A nanobody against a Sphingobium DUF2285 protein

The starting design is a 121-residue nanobody that lies across a helix of its target, a DUF2285 domain-containing protein from Sphingobium sp. CAP-1. Nothing here is measured: structures and binding outcomes alike are predictions.

Target: MIALDALAPHGYDVGDYDRRHLALYAAILDAADQGRPWREAAGDIMKLDVARDDAEACWQSHLDRARWIIGDGLGSAIAAFGVRPEGRHLTAD

Starting nanobody: QVQLQESGGGLVQPGGSLRLSCAASGRTFSNNPMSWFRQAPGKEREFVAVASAGSRYTFYADSVQGRFTVSRDDAKNTVYLQMNSLKPEDTAVYYCAIYDYNSSSSGYGYWGQGTQVTVSS

Numbering runs sequentially along each chain, not by an antibody scheme. The binder's framework Phe47 and CDR2 residues Val50, Tyr57 and Phe59 cover a largely hydrophobic target surface, including Leu22, Ala26, Leu29 and Ile70. CDR3 reaches the target's N-terminus and Ile45. Each candidate is built on, and compared with, the best design so far, called the reference.

Is the Tyr57Arg candidate a tighter or a looser binder than the reference? Much looser, by prediction. In CDR2, Tyr57 rests against the target's Ala26, Leu29, Asp30 and Ile70 and hydrogen-bonds to its Asp33. Arginine might seem suited to those aspartates, but it yields no reliable pose, so the cause is uncertain.

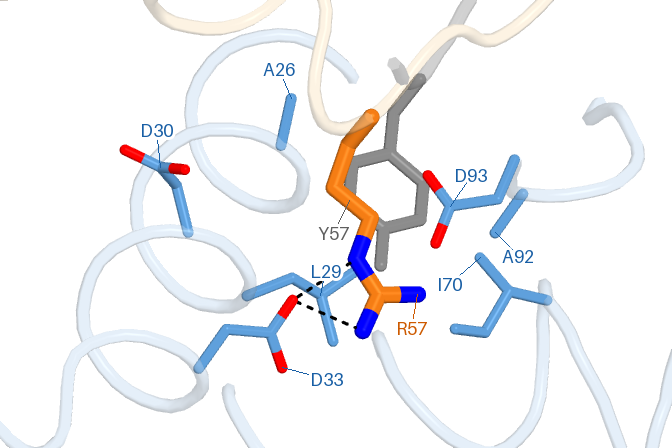
Tyr57Arg near target Leu29, Asp30 and Asp33, with the old side chain gray, the new one orange and target residues blue. These views use one predicted model apiece and draw its polar contacts as dashes; the discussion ignores those that don't recur across predictions.

After Thr58Ile/Asn102Ser, how well does the nanobody bind? Probably far less well. Position 58 in CDR2 has no lasting target contact with either side chain, and Ser102 in CDR3 merely grazes the target's Lys47. The contacts do not explain the drop.

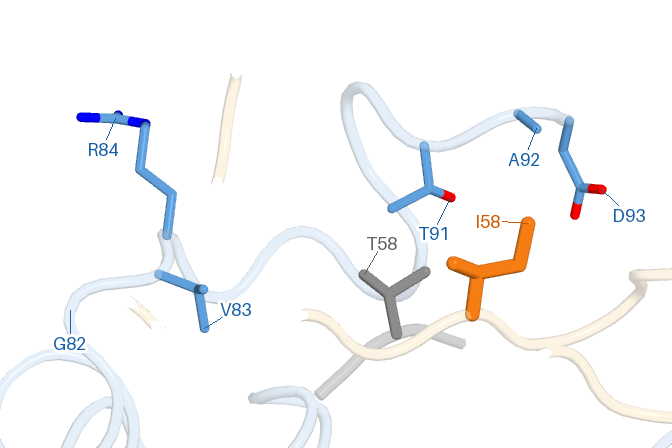
Thr58Ile with target Val83, Arg84 and Thr91.

Does Tyr57Lys improve binding? No, predicted binding is much worse, again without a dependable pose. Like arginine, lysine is long, flexible and charged, which may fit poorly in this partly hydrophobic site despite the nearby acids.

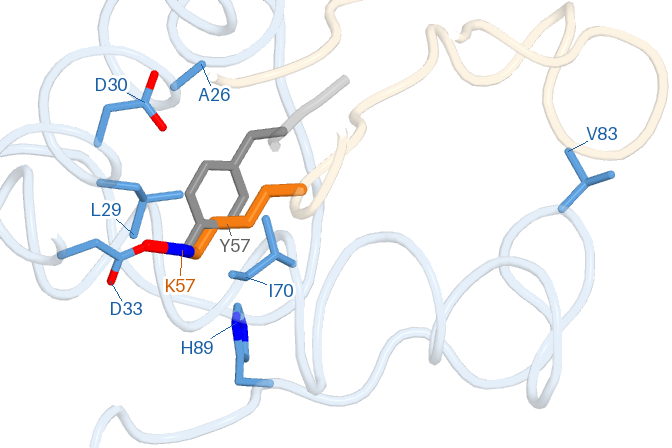
Tyr57Lys with target Leu29, Asp30, Asp33 and Ile70.

How does Arg56Gly/Tyr57Asn stack up against the reference? Far behind in predicted binding, with no trustworthy placement. The pair removes both Arg56's salt bridge to target Asp30 and Tyr57's ring, so neither substitution can be blamed alone.

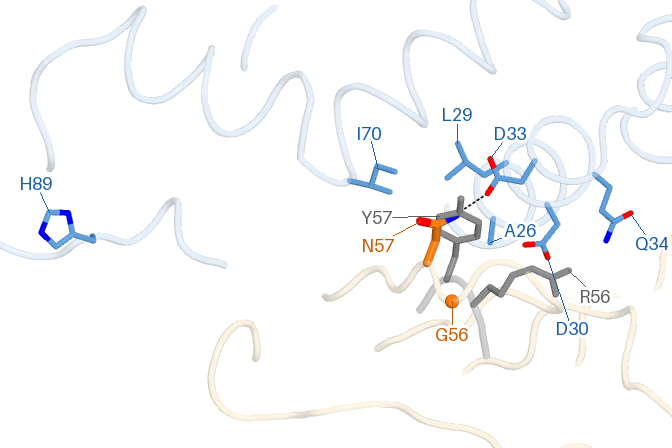
Arg56Gly/Tyr57Asn with target Leu29, Asp30 and Asp33.

Which binds more tightly, Ala53Tyr/Tyr101Asp or the reference? Neither; they are predicted to be about equal. CDR2 position 53 only brushes target Asp30, before and after. In CDR3, Asp101 gives up tyrosine's packing on target Ile45 and forms a salt bridge with target Lys47, but lies near the like-charged target Asp44. The binder's Ser104 also gains a backbone hydrogen bond to target Met1. Gains and losses may cancel.

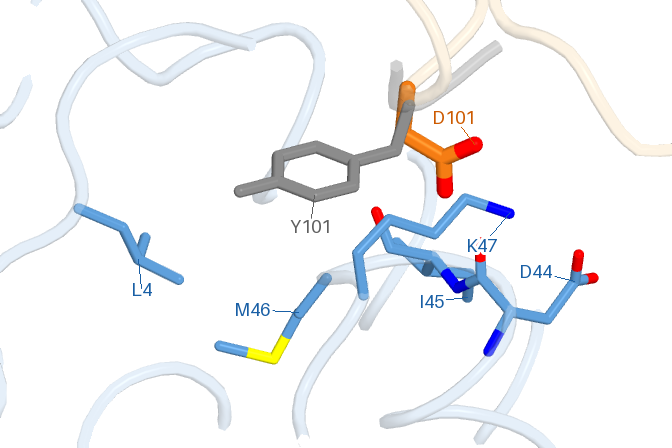
Tyr101Asp with target Asp44, Ile45 and Lys47.

Is Arg56Asp/Thr58Ala tighter or looser than the reference? Looser, as modelled. Position 56 exchanges its salt bridge for a negative charge close to target Asp30 and Asp33. Position 58 still makes no stable contact, so repulsion is the likelier cause, though it is not isolated.

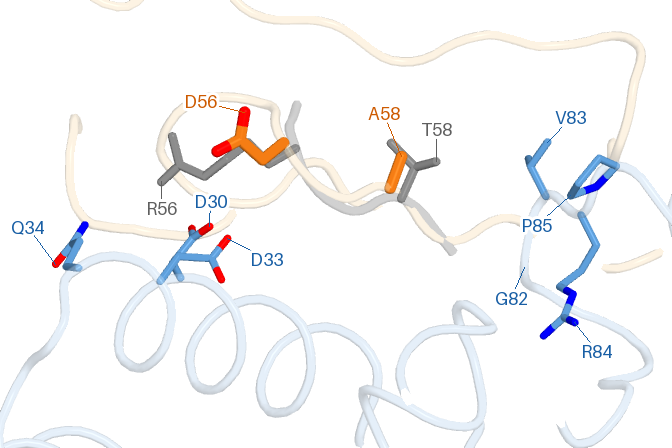
Arg56Asp/Thr58Ala with target Asp30, Asp33 and Arg84.

After Tyr101Ser, how well does the nanobody bind? Probably better, and this candidate becomes the reference. Where tyrosine leaned on target Ile45, serine hydrogen-bonds to that residue's backbone, and also packs against target Ile2 and pairs with its backbone. The pose shifts: the binder's Ser104 and Ser105 gain backbone hydrogen bonds to target Ile2 and Ala3, and Asn102 meets target Lys47, while Tyr108 loses its packing on target Ala23. A small, uncharged side chain seems to let CDR3 settle along the target's N-terminus.

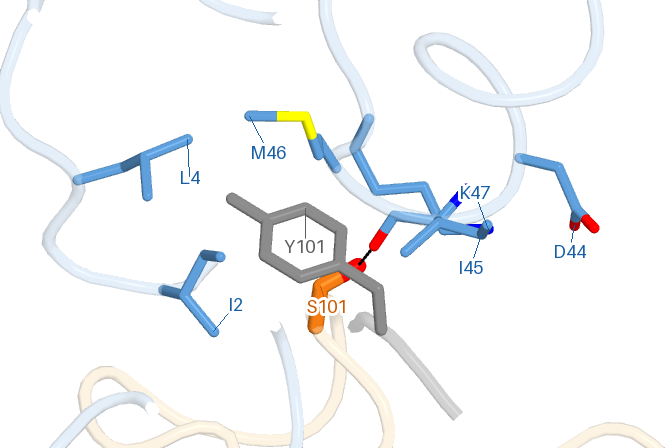
Tyr101Ser with target Ile2, Ile45 and Lys47.

Does Pro33Trp/Ser104Leu improve binding? No, the prediction is far worse, and no convincing pose emerges. Pro33 in CDR1 sits against target Ala23 and Ala27, where tryptophan may be too bulky. Leucine could also disturb the stretch of CDR3 bonded to target Ile2.

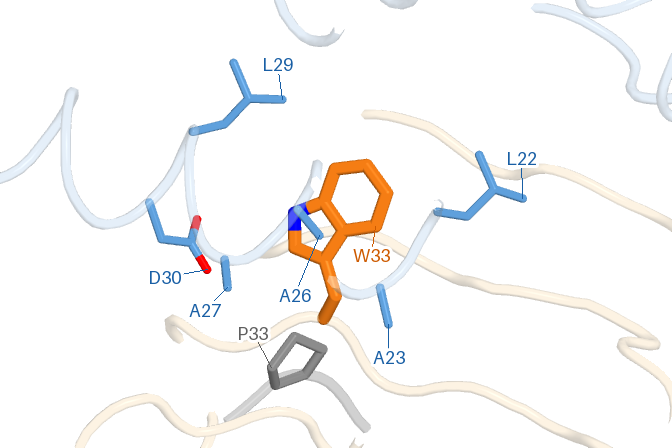
Pro33Trp with target Ala23, Ala26 and Ala27.

How does Val50Asn/Ala53Val stack up? Far behind the reference in predicted binding, with its placement unresolved. Val50 packs against target Leu22 and Ala23, a nonpolar patch that offers asparagine little. That is a plausible cause, but branching at position 53, beside target Asp30, may contribute.

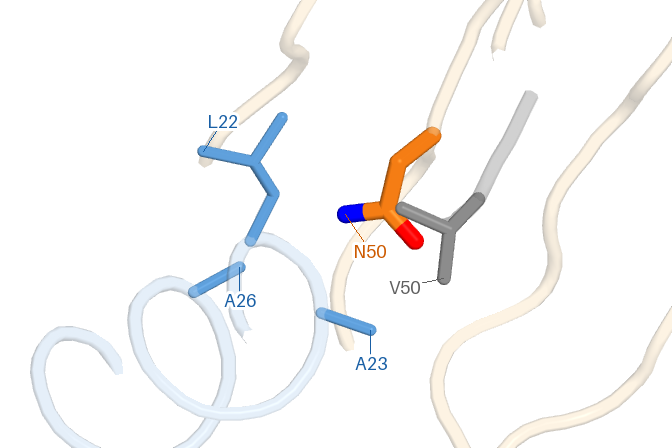
Val50Asn with target Leu22, Ala23 and Ala26.

Which binds more tightly, Phe59Trp or the reference? The reference, by a wide predicted margin. Tryptophan keeps phenylalanine's contacts with target Leu22, Tyr25, Ala26, Ile69 and Ile70 and adds Leu29. The binder's Tyr108 regains target Ala23, but its Tyr57 loses target Ala26. The larger ring may crowd its neighbor, although the contacts hardly explain so large a loss.

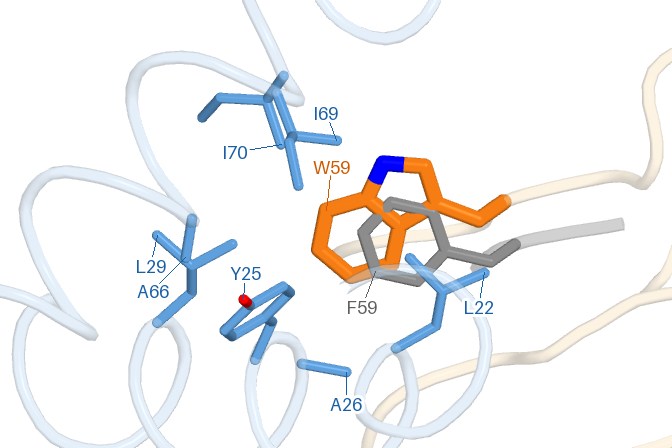
Phe59Trp with target Leu22, Tyr25, Leu29 and Ile70.

Is Tyr99Trp/Asn102Ser tighter or looser than the reference? Tighter by prediction, so both substitutions are carried forward. In CDR3, Trp99 retains tyrosine's contacts with target Ile2, Ala23 and Leu24 and extends to Ile45. Ser102 only skims target Met1 and Lys47, the latter a packing partner of Asn102. Fuller hydrophobic coverage may be the benefit, but neither change is tested alone.

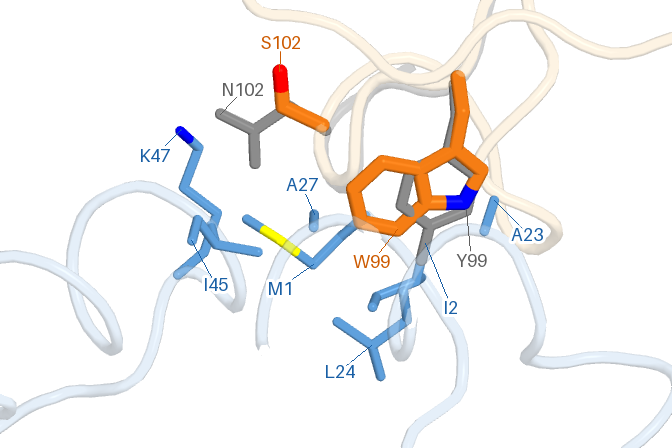
Tyr99Trp/Asn102Ser with target Ile2, Leu24, Ile45 and Lys47.

After Gly54Ser/Tyr57Asn, how well does the nanobody bind? Probably better, making this the new reference. Gly54 has no lasting contact, whereas Ser54 hydrogen-bonds to target Asp30 through both backbone and side chain. Asn57 gives up packing on target Ala26 and Ile70, but still touches Leu29 and bonds to Asp30 and Asp33. The binder's Ser52 and Ala53 also gain hydrogen bonds to Asp30, while its Pro33 loses target Ala27. Asn57 fared badly alongside Gly56 in an earlier background, so its value apparently depends on context, perhaps this network of donors.

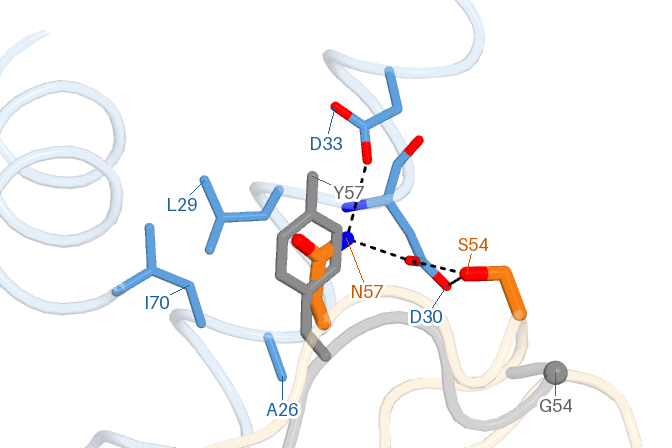
Gly54Ser/Tyr57Asn with target Leu29, Asp30 and Asp33.

Does Ser104Thr improve binding? No, it is predicted to be roughly neutral, and Ser104 stays. The hydrogen bond to target Ile2 persists; being between backbones, it presumably tolerates an extra methyl group.

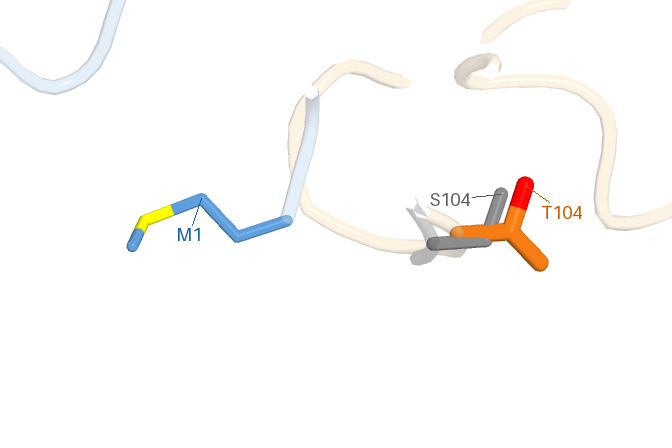
Ser104Thr with target Met1.

How does Ser54Phe/Ser105Gly stack up? Far behind the reference, as computed. Phe54 keeps the backbone bond to target Asp30 and lies against Asp30, Asp33 and Gln34, but has no hydroxyl to donate. Gly105 loses the backbone bond to target Ala3. The pose shifts, and the binder's Ser101 loses its hydrogen bonds to target Ile2 and Ile45. New packing, by Ser101 on Ile45 and Pro33 on target Ala26 and Ala27, apparently cannot compensate.

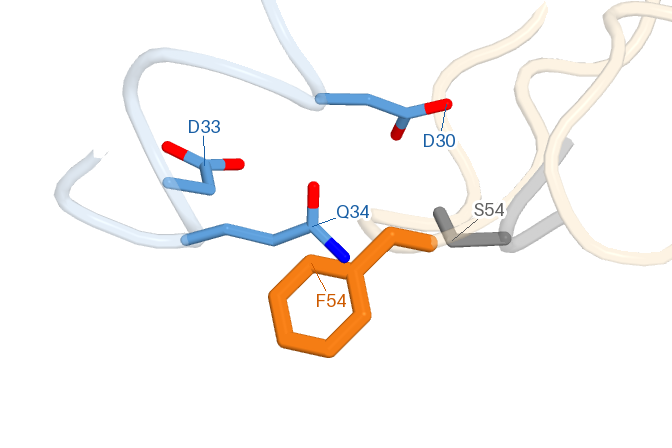
Ser54Phe with target Asp30, Asp33 and Gln34.

Which binds more tightly, Ser52Thr or the reference? The reference is predicted to, by far; the candidate has no credible pose. Ser52 sits against target Ala26 while hydrogen-bonding to target Asp30. Threonine keeps the hydroxyl, so its methyl group probably lacks room.

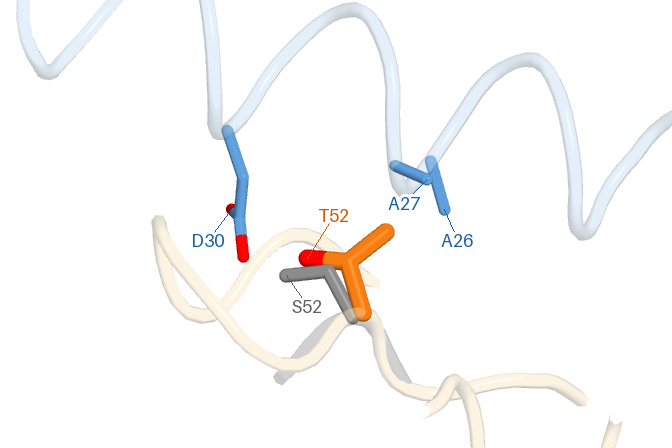
Ser52Thr, laid onto the earlier design's pose, with target Ala26, Ala27 and Asp30.

Is Ser105Gln/Tyr108Leu tighter or looser than the reference? Much looser, by prediction. Gln105 keeps the backbone bond to target Ala3, and position 108 still only grazes target Ala23. Yet the binder's Ser101 loses its packing on target Ile2 and its bond to target Ile45, and Ser104 loses its bond to Ile2. Although Pro33 regains target Ala27, one or both substitutions seem to unsettle CDR3.

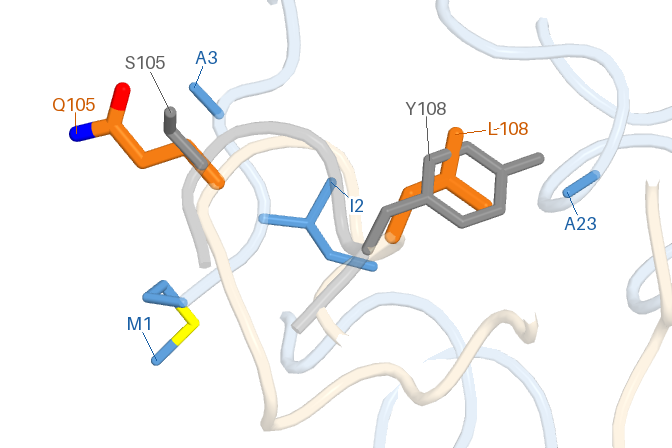
Ser105Gln/Tyr108Leu with target Met1, Ile2, Ala3 and Ala23.

The best design overall carries Gly54Ser/Tyr57Asn/Tyr99Trp/Tyr101Ser/Asn102Ser. It is predicted to bind far better than the start, with a confidently modelled interface.

Final nanobody: QVQLQESGGGLVQPGGSLRLSCAASGRTFSNNPMSWFRQAPGKEREFVAVASASSRNTFYADSVQGRFTVSRDDAKNTVYLQMNSLKPEDTAVYYCAIWDSSSSSSGYGYWGQGTQVTVSS

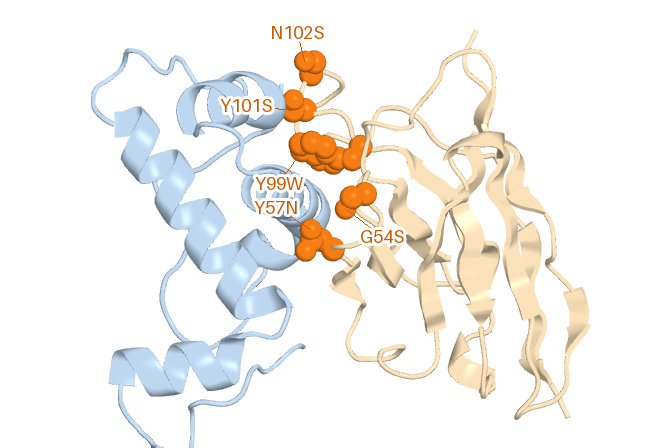
The final complex, with the target pale blue, the binder pale orange and side chains that differ from the start as orange spheres.

For this target, the predictions favor three features. The first is a close hydrophobic fit: binder Phe47, Val50 and Phe59 around target Leu22, Pro33 on target Ala23, and a large aromatic, Trp99, spanning target Ile2, Leu24 and Ile45. The second is a cluster of compact, neutral hydrogen-bond donors, Ser52, Ser54 and Asn57, facing target Asp30 and Asp33. The third is a CDR3 whose small residues at 101, 104 and 105 pair backbone to backbone with target Ile2 and Ala3.

The predictions argue against extra bulk at binder positions 52 and 59 and long cationic side chains at 57. Less certainly, because these changes came in pairs, they disfavor an acid at 56, a polar residue at 50, large rings at 33 or 54, and replacing Ser105.